# A nanobody against the periplasmic mercury ion-binding protein

A cysteine from the metal-binding motif marked one edge of the site on the periplasmic mercury ion-binding protein of Pseudomonadota, beside two helices. Every structure and binding outcome described here was computed, not measured.

Target sequence: MHRPARIIAVSAALLASSVALAGERTVTLAVDKMTCASCPYIVKQALTRVSGVKRADVSFEEKSATVTFDDAATSVAGLTKATADVGFPSRVVER

Starting nanobody: EVQLVESGGGLVQPGRSLTLSCAASGFTVSDNNMGWYRQAPGKQRELVAAIVRRVPLYADSVKGRFTISRDNAKNSIYLQMNSLRPEDTALYYCARILFGEDESYEVWGQGTQVTVSS

Folding the sequences together gives this model.
Amino acid sequence: MHRPARIIAVSAALLASSVALAGERTVTLAVDKMTCASCPYIVKQALTRVSGVKRADVSFEEKSATVTFDDAATSVAGLTKATADVGFPSRVVER
Amino acid sequence: EVQLVESGGGLVQPGRSLTLSCAASGFTVSDNNMGWYRQAPGKQRELVAAIVRRVPLYADSVKGRFTISRDNAKNSIYLQMNSLRPEDTALYYCARILFGEDESYEVWGQGTQVTVSS
């Protein structure tokens, strides 16, 4: 009989590990109106202030943002709202 | 007619705080995107903080240390700068930010110097 140290409380740790992996997504957004030198910076900061966003890489040349986020904390709709709120409508273009 | 006047710069020691002010005339601050830029000697002007459609945004180098704010009754914006570092040394400009292809309509103040040195 194993001591409670292996216990079984350990079962909870396994679940936590699975949740962390399942929650992360990466999407690419097409970003409209990104026509100025400061625009990529504004779009990036609008995305990174959204709770759950881990990374946002904005390309001025491609007019796009690649966003890695925790989908338990936010969604694609939350991301597109964030860019629209600062004047840059966006939409998902790949999964 | 349209003017932005920065004030509050100075010489301070590292780790200290400073508040910059920008008074606007000829337009309403709350109807416009507003920001703070800075330019250090030999470097390009960079955006430090902005209020865009009511959303405060910050450069990564100043997040957690600087806070932009707006006082609509005084038609002014402010930059609270805490935990100042020597690399924050620059001429700081208040600006009305215009997005799009015609950046020639941006309005700038004359700037206020911030020097962070021992």

Numbering is sequential along each chain and follows no antibody scheme. Initially, the binder's CDR2 residues V52, R53 and V55 gathered around target V86, and L57 lay against target I42 and Q45. In CDR3, F99 met the target cysteine, C36. Framework L47 rested on target Y41, and K63 hydrogen-bonded to target Q45.

## E106->G

E106, in CDR3, had no stable contact with the target. Its replacement by glycine was predicted to be neutral, so the starting design remained the running best. Glycine was equally unengaged, although binder E103 now touched target A37.

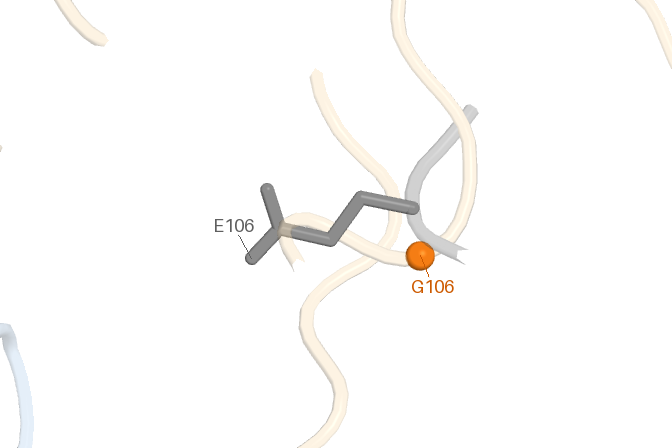
E106->G, with no target residue near enough to draw; close-ups show old side chains in gray, new ones in orange and target residues in blue. Throughout, dashed lines are the polar contacts of just the one model drawn; the discussion ignores those that don't recur across predictions.

## L57->I + F99->N

Binder L57 contacted target I42 and Q45, while F99 covered target C36, I42 and F88. Predicted binding was weaker. No reliable pose emerged; a polar amide may have suited the hydrophobic patch poorly, but the mutations were not separated.

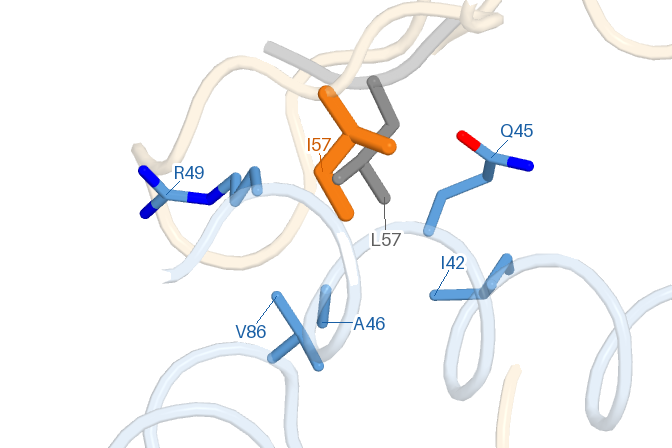
L57->I beside target I42, Q45 and A46.

## N32->Q + E106->L

Neither N32 in CDR1 nor E106 engaged the target consistently. Predicted affinity was essentially unchanged, and the pair was dropped. Both replacements stayed free, although binder L57 reached target A46 and K63 hydrogen-bonded to target T48.

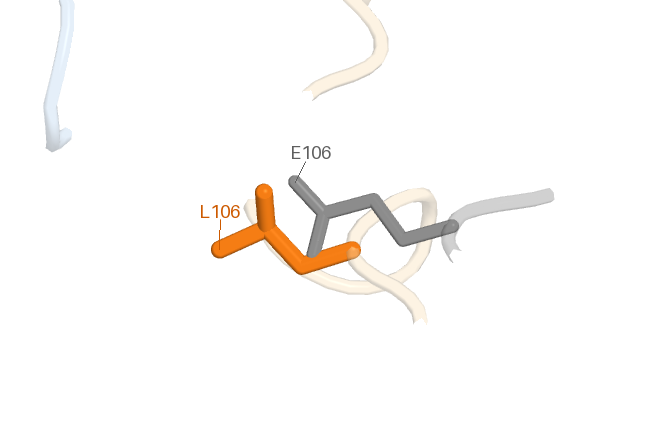
E106->L, with no target residue nearby.

## P56->I + E103->D

P56 in CDR2 grazed target R49, and E103 in CDR3 lacked a steady partner. The mutant was predicted to be neutral and was not kept. I56 and D103 only brushed target R49 and T35, respectively, probably too lightly to matter.

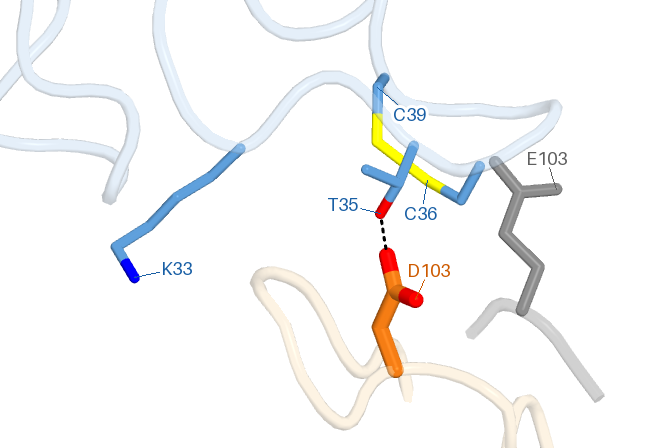
E103->D near target T35 and C36, with the old binder superimposed on the new pose.

## R53->L + L57->W + Y58->F + A59->R

In CDR2, R53 hydrogen-bonded to the target's A84 backbone and lay along D85 to G87. Binder L57 contacted target I42 and Q45, while Y58 and A59 skimmed target Q45 and Y41. The result was a predicted loss. The complex could not be modelled with confidence, perhaps because tryptophan and arginine crowded the helix.

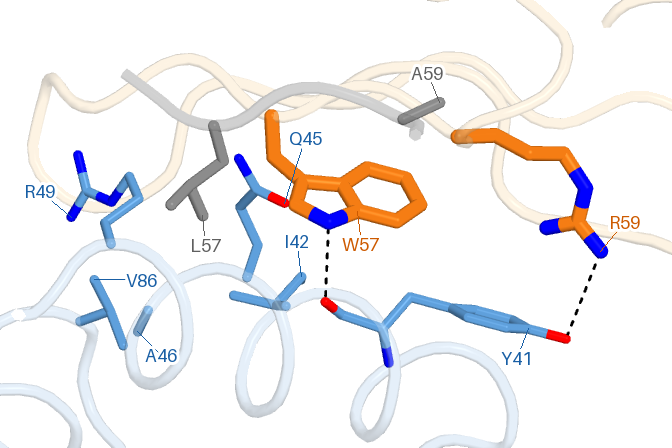
L57->W + A59->R beside target Y41, I42 and Q45.

## V55->Q + A59->F

Binder V55 sat against target R49 and V86, and A59 grazed target Y41. This pair was predicted to be deleterious. Its binding geometry was uncertain, but placing a polar group against target V86 was one plausible cost.

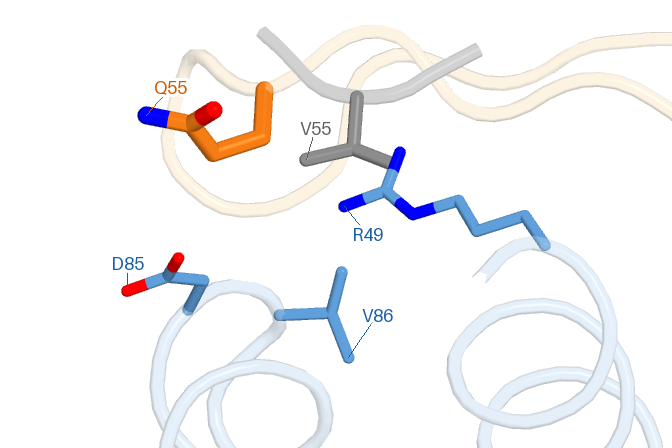
V55->Q near target R49, D85 and V86.

## V55->D + E101->T

V55, on target R49 and V86, was mutated with CDR3 residue E101, which skimmed target T35. Predicted affinity was lower, and no dependable pose was found. Aspartate could in principle pair with arginine, but both V55 mutants were consistent with a preference for a nonpolar side chain.

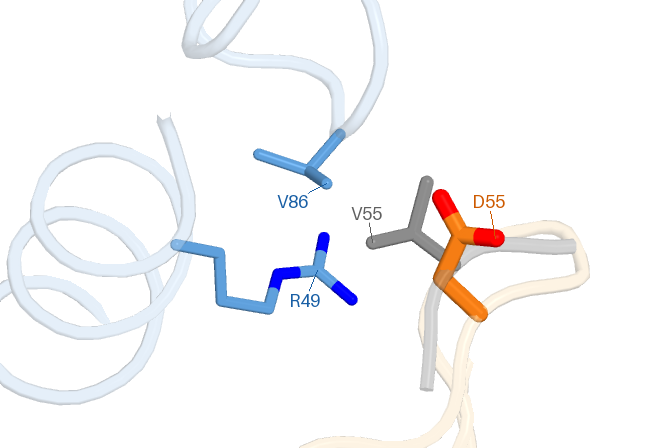
V55->D near target R49 and V86.

## F99->I

The ring of binder F99 lay across target C36, I42 and F88. Isoleucine brought a predicted gain, and this mutant became the running best. Only the contact with target F88 persisted in this model, so contacts alone did not explain the gain; a smaller hydrophobic group may have fitted more easily.

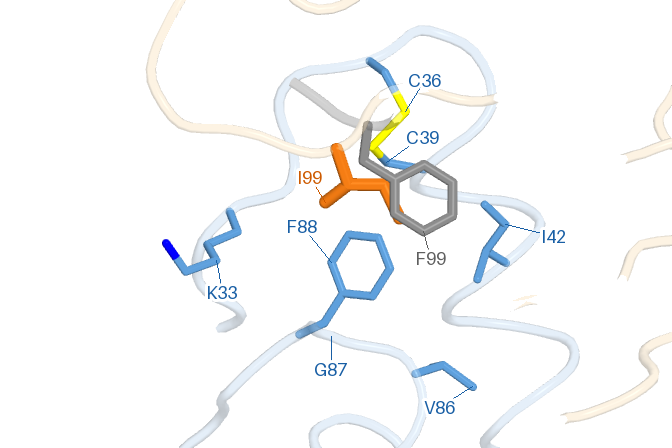
F99->I among target C36, I42 and F88.

## R53->L + V55->I + P56->W + I99->E

Binder R53 now contacted target V86 and G87, V55 met target R49 and V86, P56 grazed target R49, and I99 touched target F88. Predicted binding was far weaker. The binder could not be placed reliably. Burying a charge at position 99 was a likely penalty, though any of the mutations could have contributed.

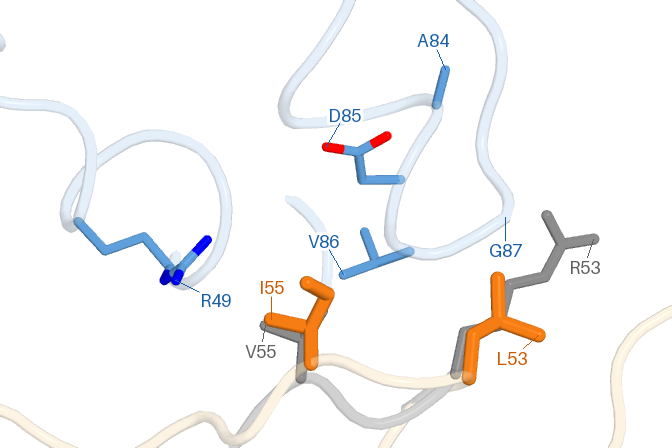
R53->L + V55->I around target R49, V86 and G87.

## G100->E + Y105->E

In CDR3, G100 brushed target T35, and Y105 had no lasting contact. The pair was predicted to be beneficial and was carried forward. Neither glutamate found a steady partner, but the backbones of binder R45, L47 and P56 gained hydrogen bonds to target Y41, Q45 and R49, respectively. The effect therefore appeared indirect, perhaps a reseating along the helix.

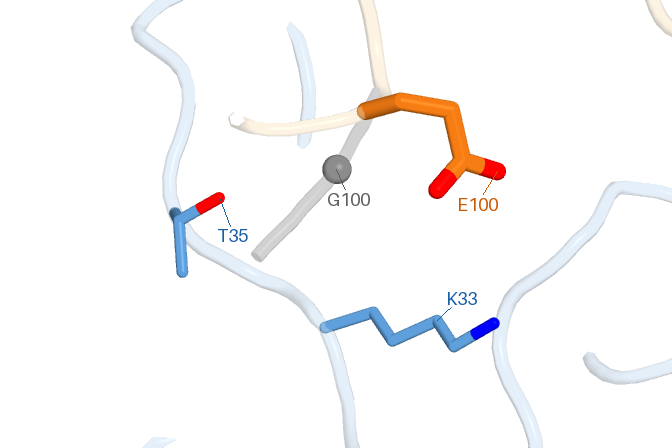
G100->E near target K33 and T35.

## P56->I + E101->A

The backbone of binder P56 now bonded to target R49, while E101 skimmed target T35. A predicted loss followed. A101 kept that light touch, but I56 lost the hydrogen bond. This may explain why isoleucine had been tolerated earlier, before the bond existed.

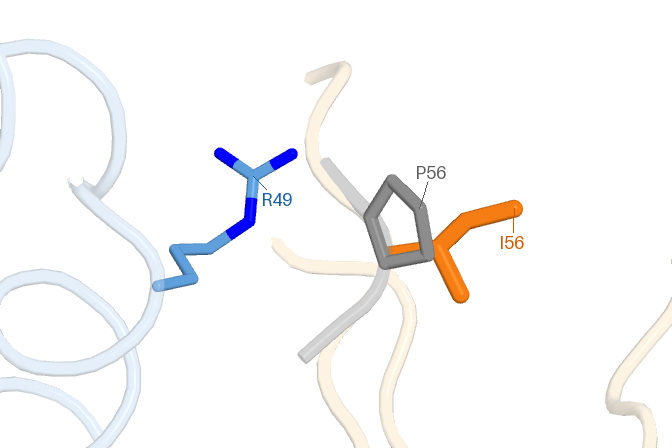
P56->I beside target R49.

## P56->I + I99->F + E100->G + E106->D

In the running best, P56 and E106 hydrogen-bonded to target R49 and S38, I99 contacted target I42 and F88, and E100 was unpaired. Predicted affinity was much lower. The G100 backbone bonded to target T35, but F99 retained only target F88. Hydrogen bonds to target S38, Y41, Q45 and R49 disappeared, suggesting a loosened hold on the helix.

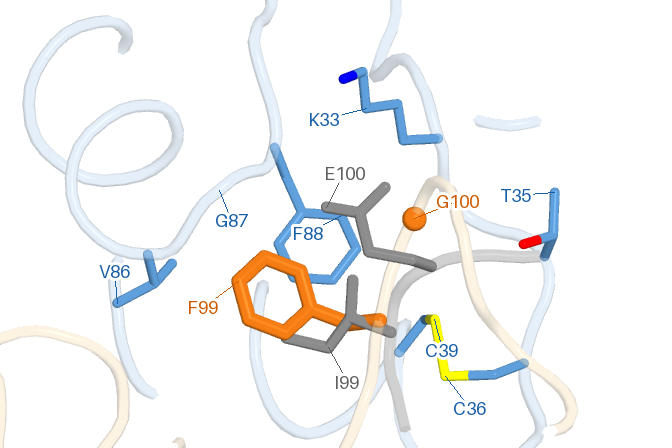
I99->F + E100->G near target T35, C36 and F88.

## P56->I + I99->F

This mutant altered only binder P56, bonded to target R49, and I99, against target I42 and F88. It was predicted to be deleterious, though less so than with E100->G + E106->D added. F99 contacted target C36, I42 and F88, and its backbone bonded to target T35. These and other new contacts apparently failed to offset the lost bonds to target Y41, Q45 and R49.

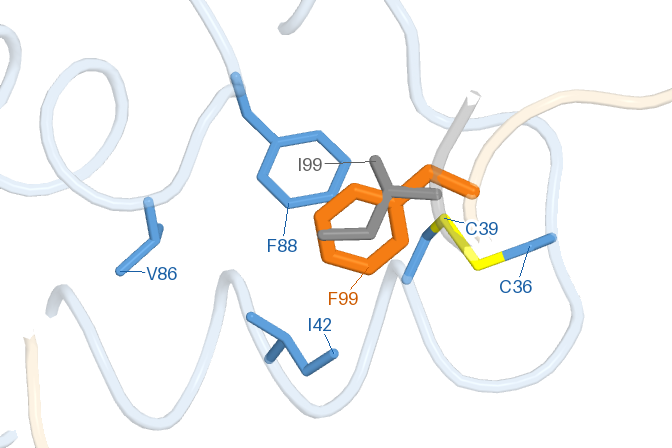
I99->F among target C36, I42 and F88.

## T28->S + P56->T + D102->P + E106->G

T28 in CDR1 and D102 in CDR3 lacked stable partners, whereas P56 and E106 bonded to target R49 and S38. Predicted binding was stronger, and all four mutations entered the running best. T56 preserved the backbone bond, P102 grazed target T35, and S28 and G106 were unengaged. Proline may have stiffened CDR3, but no single mutation could be credited.

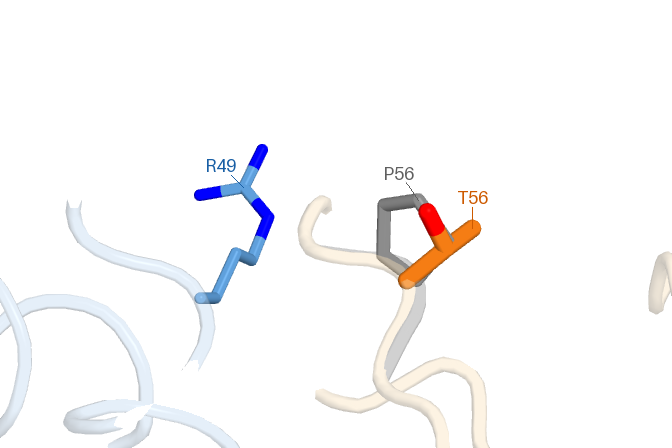
P56->T beside target R49.

## Y58->E

Binder Y58 hydrogen-bonded to target Q45 through its backbone. Glutamate caused a large predicted loss. E58 scarcely reached that glutamine, and framework R45, E46 and L47 lost interactions with target Y41 and Q45. The aromatic ring probably supported the binder surface facing the helix.

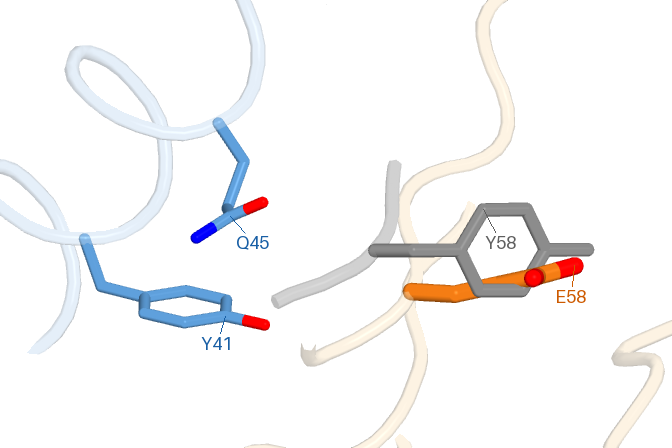
Y58->E near target Y41 and Q45.

## L98->F + S104->L

In CDR3, L98 and S104 lightly touched target C36 and A37. Predicted affinity was higher, making this the running best. F98 remained marginal and L104 made no steady contact, yet binder E100 formed a salt bridge with target K33, framework Y37 met target S38, and I99 shifted from target C36 to I42. The mutations may have reshaped the loop.

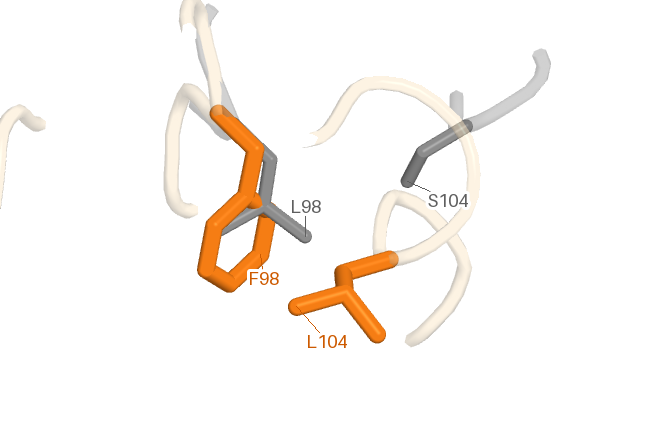
L98->F + S104->L, with no target residue close enough to draw.

## T56->L

Binder T56 held target R49 by a backbone hydrogen bond. Leucine was predicted to be neutral, and threonine was retained. The bond survived, suggesting that it mattered more than the hydroxyl group.

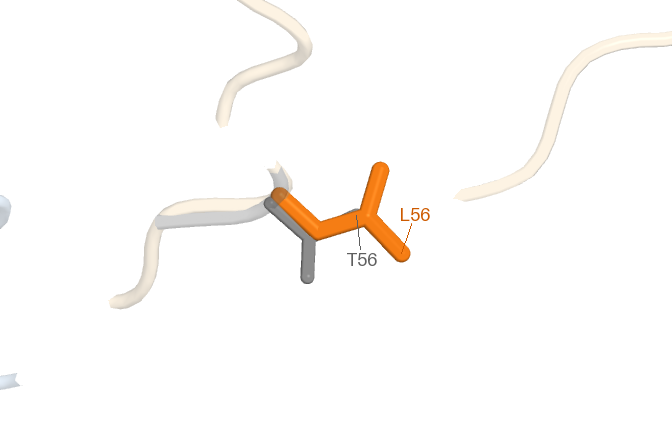
T56->L, with no target residue within drawing range.

## V52->I + R53->N + T56->I + E100->G

Binder V52 contacted target I42 and V86, R53 and T56 bonded to target A84 and R49, and E100 paired with target K33. The combination was predicted to be strongly deleterious. I52 kept its contacts, and N53 bonded instead to the target's D85 backbone. The loss of the salt bridge and of hydrogen bonds to target R49 and Y41 probably contributed.

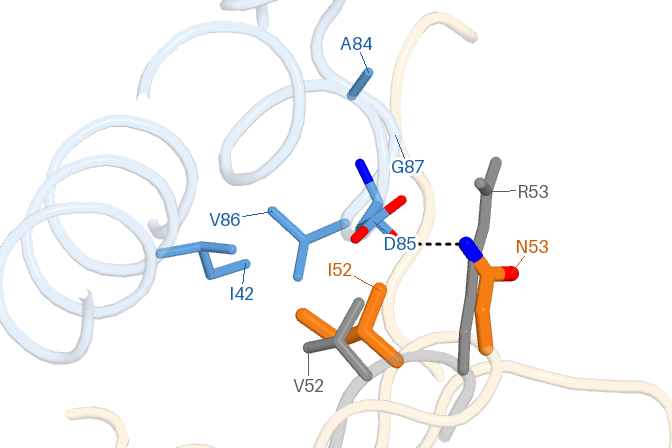
V52->I + R53->N near target I42, D85 and V86.

## What the predictions favored

The best design carried T28->S + P56->T + L98->F + F99->I + G100->E + D102->P + S104->L + Y105->E + E106->G. Its interface was modelled with confidence, and its predicted binding was far stronger than the starting nanobody's.

Final sequence: EVQLVESGGGLVQPGRSLTLSCAASGFSVSDNNMGWYRQAPGKQRELVAAIVRRVTLYADSVKGRFTISRDNAKNSIYLQMNSLRPEDTALYYCARIFIEEPELEGVWGQGTQVTVSS

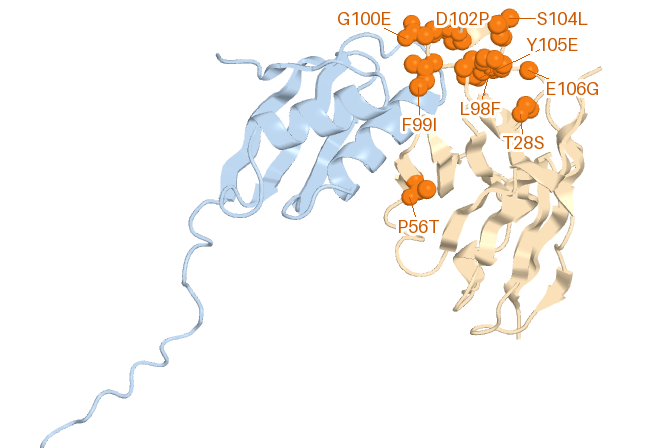
The final complex, with the target pale blue, the binder pale orange and mutated side chains as orange spheres.

The predictions favored aliphatic side chains over the target's I42, V86 and F88 patch, supplied by binder V52, V55, L57, I97 and I99. Around this core, the backbones of binder R45, L47 and T56 bonded to target Y41, Q45 and R49. At the rim, binder R53 reached the target's A84 backbone, D60 and K63 bonded to target T48, and acidic E100 paired with target K33.

Within the binder, the models preferred isoleucine to phenylalanine at 99 and tyrosine to glutamate at 58. Position 56 accepted proline, threonine or leucine, whereas no isoleucine mutant made its backbone bond. Polar residues at 55 or 99, replacement of R53 or L57, and a return to glycine at 100 all accompanied predicted losses, although each was tested only alongside other mutations.